# Nanobody substitutions against an Acidimicrobiaceae PEP-utilising enzyme mobile domain protein

The target is a PEP-utilising enzyme mobile domain-containing protein from an Acidimicrobiaceae bacterium.

Target sequence: MEKIGTGQKTYDYKIIRGLWKRLEGPEDVLDLMDTGTDGVIAVIRDAGATFLSPIFDDLSGVICTEGTIRSHIGIVSREFQIPGLIAAEFSHEPENGTAIILDGTETTGSIYLAD

Starting nanobody, numbered sequentially: QVQLQESGGGLVQAGGSLTLSCAVSGLTSSLIVMGWFRQAPGKEREFVAAIIPVSGATYYTDSVKGRFTISRDNAKNTVFLQMNSLKPEDTAVYYCAAPRNLKNQDISAQKAYDYWGQGTQVTVSS

All structures and binding effects here are computed, not measured.

## Trial 1: Ser29 to Phe, Val33 to Ile

With Ser29 to Phe and Val33 to Ile, binding drops sharply, per the model. In the parent sequence, Ser29 in CDR1 hydrogen-bonds to and rests against the target's Arg17, while Val33 only grazes the target's Ile15. Phe removes the hydroxyl and both substitutions add bulk, but the variant has no reliable pose to show which matters.

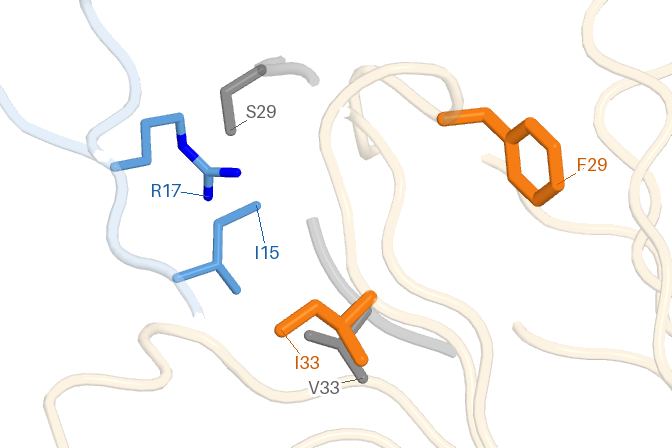
Ser29 to Phe and Val33 to Ile, overlaid on the parent's pose near target Ile15 and Arg17, with old side chains gray, new ones orange and target residues blue. Each close-up shows one of several predicted models, with close polar atoms joined by dashes; the text goes by what most predictions agree on, which may be fewer bonds.

## Trial 2: Val54 to Ala, Ser55 to Asn, Leu102 to Phe

Carrying Val54 to Ala, Ser55 to Asn and Leu102 to Phe, the binder is predicted to attach far less firmly. In CDR2, Val54 originally lies against the target's Met1, Asp103 and Tyr112, and Ser55 hydrogen-bonds to its Thr105. Leu102 in CDR3 meets the target's Ile15. Shrinking one hydrophobic side chain and enlarging another may spoil the fit, though the model cannot place this variant confidently.

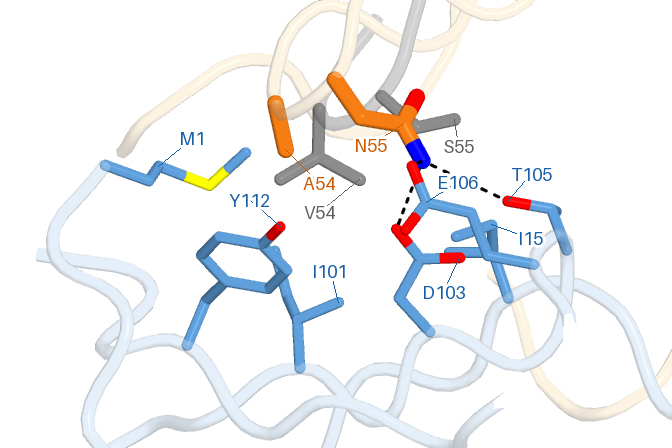
Val54 to Ala and Ser55 to Asn near target Met1, Asp103, Thr105 and Tyr112.

## Trial 3: Leu31 to Asp, Ser55 to His

Set against the parent sequence, the variant with Leu31 to Asp and Ser55 to His shows greatly inferior computed binding. Leu31 in CDR1 has no lasting target contact, so a charge there might act through loop shape. His55 replaces the small hydroxyl that bonds to the target's Thr105 with a ring. No dependable pose emerges to test either explanation.

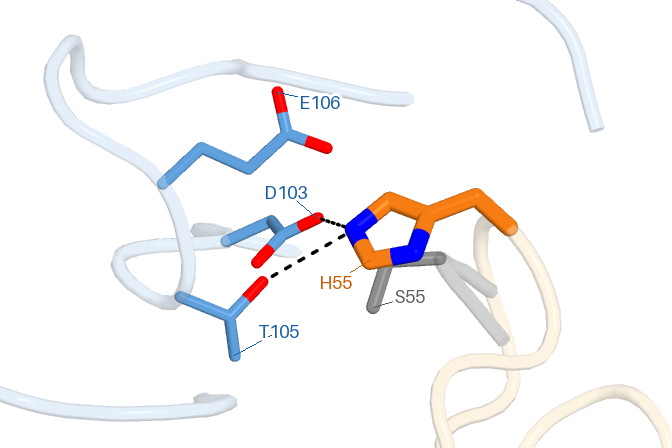
Ser55 to His beside target Asp103, Thr105 and Glu106.

## Trial 4: Ser29 to Tyr, Tyr59 to Gln

Introducing Ser29 to Tyr and Tyr59 to Gln greatly lowers predicted affinity, again leaving the pose uncertain. Tyr29 puts a ring where serine meets the target's Arg17, and Gln59 removes the CDR2 ring lying against the target's Lys14. Both aromatics at position 29 accompany large losses, which suggests limited room, but neither is tested alone.

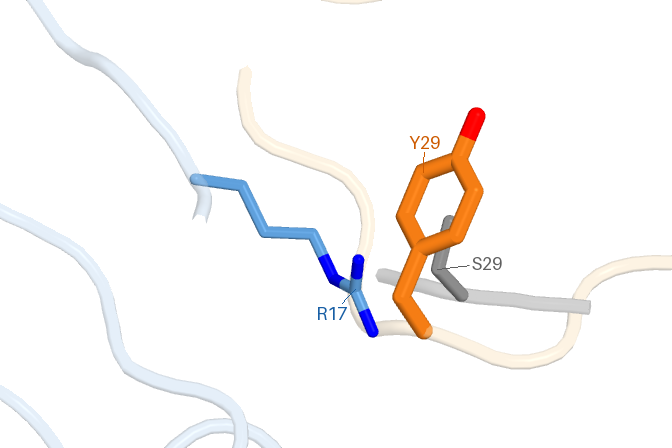
Ser29 to Tyr beside target Arg17.

## Trial 5: Ser55 to Asn, Ala57 to Lys

Within the binder, Ser55 to Asn and Ala57 to Lys increase predicted affinity. Asn55 keeps the hydrogen bond to the target's Thr105, and its longer amide also reaches the target's Asp103. Where Ala57 simply rests on that threonine, Lys57 hydrogen-bonds to its backbone. Hydrogen-bond donors and a positive charge plausibly suit this acidic patch, and the gain comes even though binder Ser29 lets go of target Arg17. This variant becomes the parent sequence.

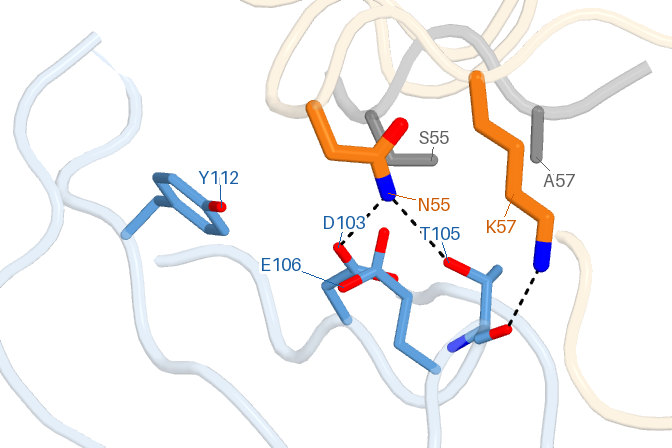
Ser55 to Asn and Ala57 to Lys near target Asp103, Thr105, Glu106 and Tyr112.

## Trial 6: Ser30 to Leu, Leu102 to Val

The calculations indicate that Ser30 to Leu with Leu102 to Val strongly disfavors complex formation. Ser30 in CDR1 now bonds to the backbone of the target's Ala114 and Asp115, whereas Leu30 lies against its Arg17. The shorter Val102 touches target Ile16, giving up leucine's packing on Lys14 and Ile15 and its backbone bond to Ile15. Binder Asn101 also loses target Ile16 and Arg17, suggesting that CDR3 sits less well along this strand.

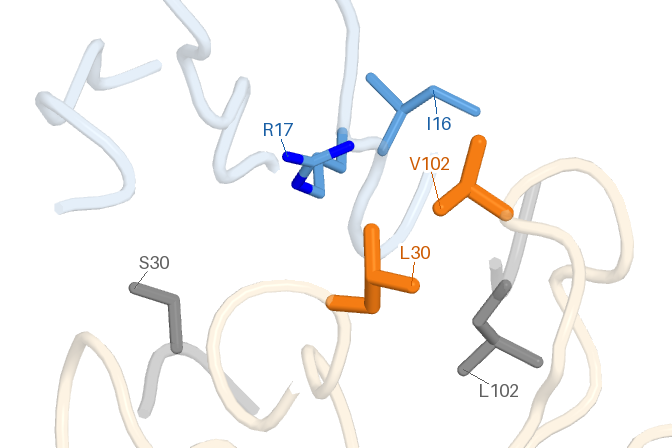
Ser30 to Leu and Leu102 to Val near target Ile16 and Arg17, with the parent overlaid on the new pose.

## Trial 7: Ser30 to Val

With Ser30 to Val, modelled binding holds about steady. Valine cannot make serine's side-chain hydrogen bonds to the target's Ala114 and Asp115, but it nestles against both residues. Compact packing apparently serves about as well here. The parent sequence is retained.

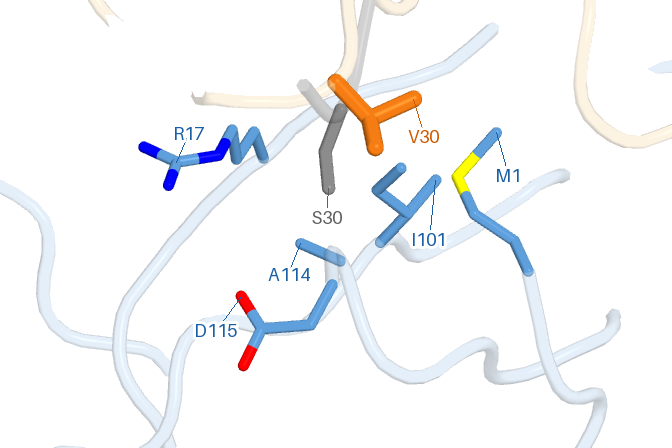
Ser30 to Val among target Met1, Arg17, Ala114 and Asp115.

## Trial 8: Ser30 to Gly, Asn55 to Gln

Carrying Ser30 to Gly and Asn55 to Gln, the binder is expected to attach less firmly. Gly30 only brushes the target's Met1, Arg17, Ala114 and Asp115. Gln55 preserves the bonds to target Asp103 and Thr105 and adds contact with Glu106, while binder Ser29 regains its bond to target Arg17. The emptied space at position 30 is the likelier cause, though the substitutions are not separated.

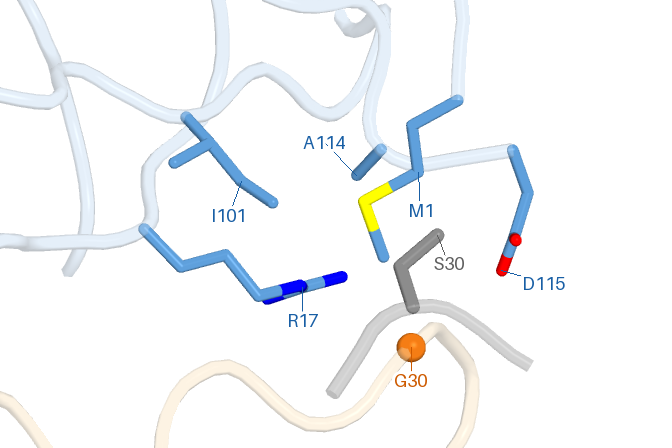
Ser30 to Gly among target Met1, Arg17, Ala114 and Asp115.

## Trial 9: Ser30 to Trp, Ile32 to Val, Val54 to Asn

The variant with Ser30 to Trp, Ile32 to Val and Val54 to Asn is far inferior to the parent sequence in predicted binding. Like leucine, Trp30 leaves the target's Ala114 and Asp115 for Arg17, perhaps because it is too large. Val32 in CDR1 keeps target Ile15 but no longer reaches target Ile101. Asn54 stays against target Met1 and Tyr112 and adds a hydrogen bond to target Asp103, which does not rescue the combination.

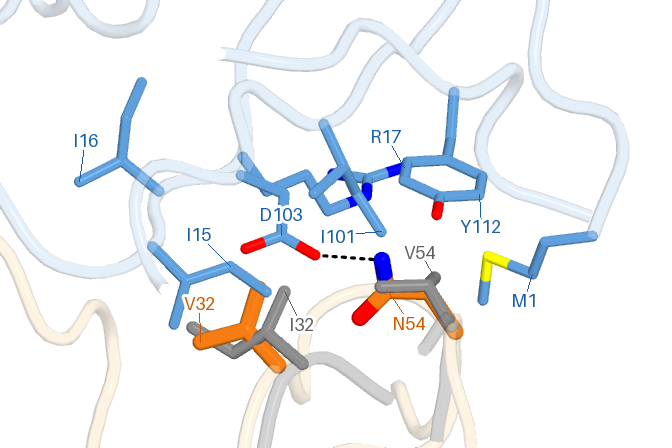
Ile32 to Val and Val54 to Asn near target Met1, Ile15, Ile101, Asp103 and Tyr112.

## Trial 10: Asn55 to Ser, Lys103 to Arg, Gln105 to Ser

Introducing Asn55 to Ser, Lys103 to Arg and Gln105 to Ser keeps computed affinity about the same. Ser55 loses the bonds to target Asp103 and Thr105, but binder Lys57 gains a salt bridge with target Glu106, which may compensate. In CDR3, Arg103 reproduces lysine's contacts with the target's Lys14, Ile16, Gln81 and Pro83. Ser105, like glutamine, only skims target Lys14. The parent sequence stays.

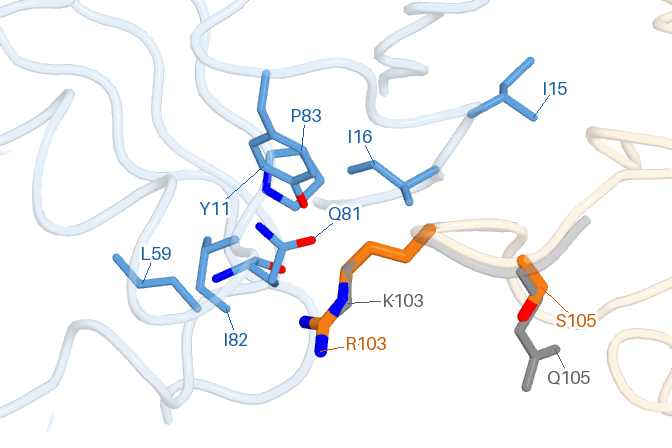
Lys103 to Arg and Gln105 to Ser near target Tyr11, Ile16, Gln81 and Pro83.

## Trial 11: Ser30 to Val, Arg100 to Lys, Gln105 to Gly

Together, Ser30 to Val, Arg100 to Lys and Gln105 to Gly increase the binder's predicted affinity. Val30 trades serine's hydrogen bonds for packing against target Met1 and Ala114. Lys100 in CDR3 lightly touches target Arg17, where arginine has no stable contact. Gly105 forms a backbone hydrogen bond with target Lys14, perhaps because glycine lets the loop approach closely. Binder Lys57 also forms the salt bridge with target Glu106.

Val30 alone is neutral, so the gain probably involves the CDR3 substitutions. All three enter the parent sequence.

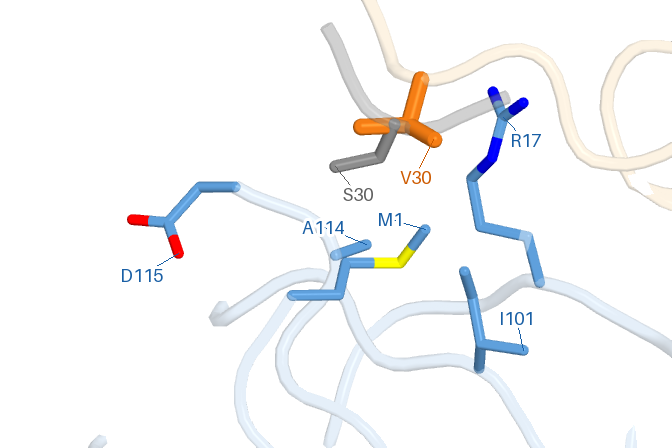
Ser30 to Val near target Met1, Arg17, Ala114 and Asp115.

## Trial 12: Ser29 to Thr, Ile52 to Lys

By calculation, Ser29 to Thr with Ile52 to Lys strongly disfavors the complex. Thr29 loses serine's faint contact with target Arg17. Lys52 in CDR2 abandons isoleucine's packing on target Ile15 to form salt bridges with target Asp103 and Glu106 and a hydrogen bond to Thr105. The pose shifts, and binder Ile32 loses target Ile16 and Arg17. The new charge pairs may pull the binder away from a better hydrophobic fit.

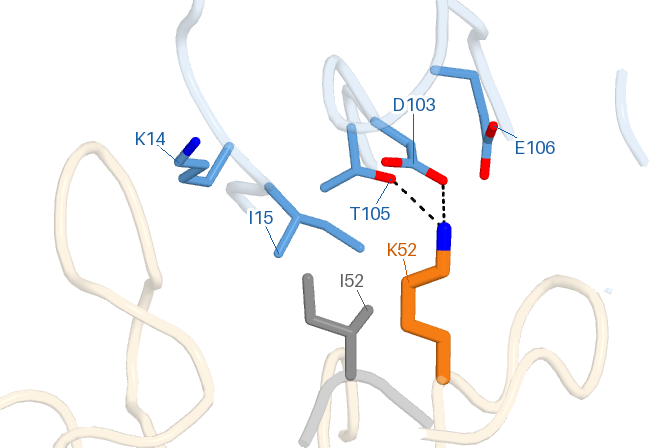
Ile52 to Lys near target Ile15, Asp103, Thr105 and Glu106.

## Trial 13: Lys103 to Arg

With Lys103 to Arg, binding is essentially unchanged, per the model. In the current parent sequence this lysine has no persistent target contact, and neither does the arginine, so the conservative exchange has little to alter. It is not carried forward.

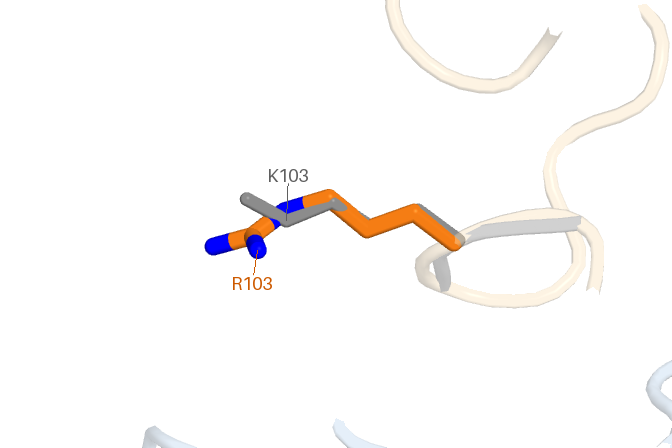
Lys103 to Arg, with no target residue close enough to draw.

## Trial 14: Thr28 to Pro

Carrying Thr28 to Pro, the binder is predicted to attach more firmly. Neither residue holds a contact with the target, but neighboring Ser29 now settles against target Arg17. Proline restricts the backbone and may steady CDR1 in a useful shape, though the contacts alone do not establish this. Pro28 joins the parent sequence.

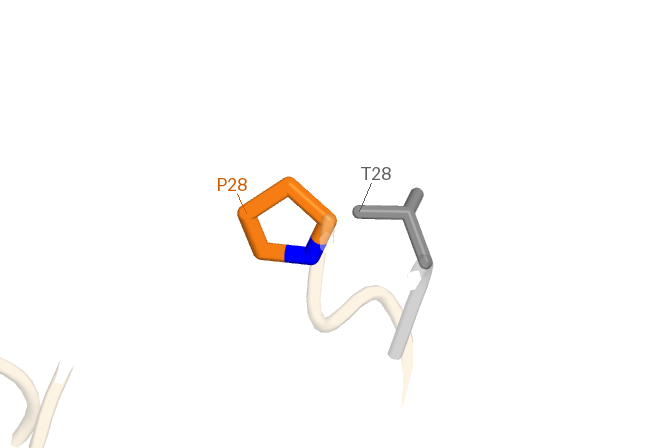
Thr28 to Pro, with no target residue within drawing distance.

## Trial 15: Leu102 to Val, Asn104 to Asp

Compared with the parent sequence, the variant with Leu102 to Val and Asn104 to Asp has much poorer modelled binding. Asn104 in CDR3 hydrogen-bonds to target Tyr11 and the backbone of Gln81, whereas Asp104, lacking the amide donor, scarcely meets either. Val102 goes beyond leucine's packing on target Ile15, packing on and forming backbone bonds with both Lys14 and Ile15. However, the pose shifts and binder Tyr59 loses target Lys14. Extra contacts at one position evidently need not improve the whole interface.

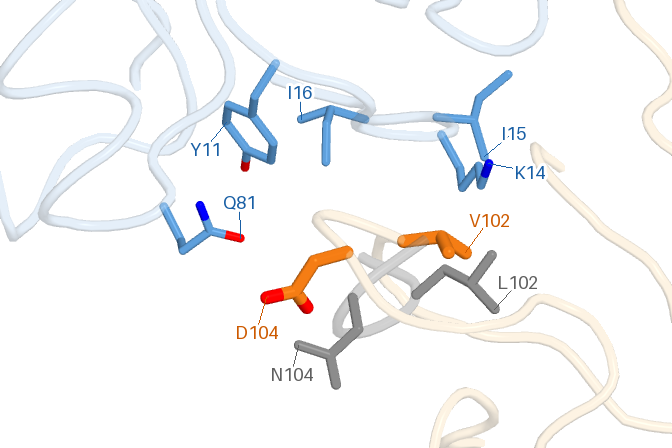
Leu102 to Val and Asn104 to Asp near target Tyr11, Lys14, Ile15 and Gln81, with the parent overlaid on the new pose.

## The final design

The best design comes from trial 14 and carries Thr28 to Pro, Ser30 to Val, Ser55 to Asn, Ala57 to Lys, Arg100 to Lys and Gln105 to Gly. Its interface is confidently modelled, and its predicted binding is far better than the starting nanobody's.

Final sequence: QVQLQESGGGLVQAGGSLTLSCAVSGLPSVLIVMGWFRQAPGKEREFVAAIIPVNGKTYYTDSVKGRFTISRDNAKNTVFLQMNSLKPEDTAVYYCAAPKNLKNGDISAQKAYDYWGQGTQVTVSS

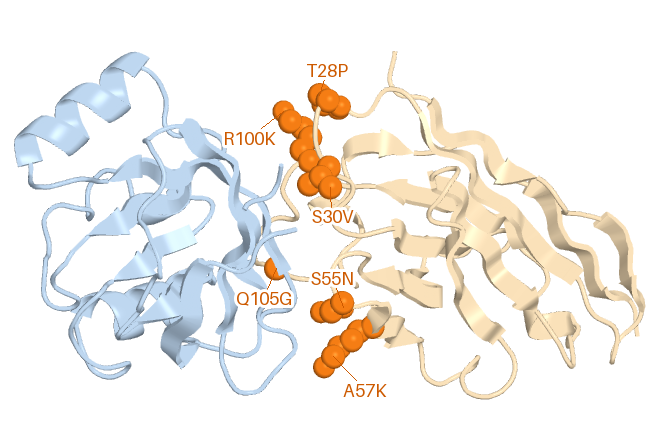
The final complex, with the target pale blue, the binder pale orange and side chains that differ from the start as orange spheres.

## What the predictions favor against this target

The predictions favor aliphatic side chains along the target's Ile15 to Arg17 strand, supplied by binder Ile32, Ile52 and Leu102. Binder Val54 covers target Met1 and Tyr112, and binder Tyr59 and Ile107 lie against target Lys14. CDR3 adds hydrogen bonds from Asn101 to target Arg17, from Asn104 to target Tyr11 and Gln81, and from Gly105 to target Lys14.

Facing the target's Asp103, Thr105 and Glu106, the favored pair is an amide at binder position 55 and lysine at 57, although serine at 55 is tolerated in one combination. In CDR1, the model prefers proline at 28 and compact residues at 29 and 30.

The choices to avoid are less certain, because each appears only alongside other substitutions. They include aromatics at binder position 29, glycine or bulky residues at 30, lysine at 52, Val or Phe at 102, and aspartate at 104. Overall, the predictions favor adding polar contacts while preserving the hydrophobic fit along the target's strand.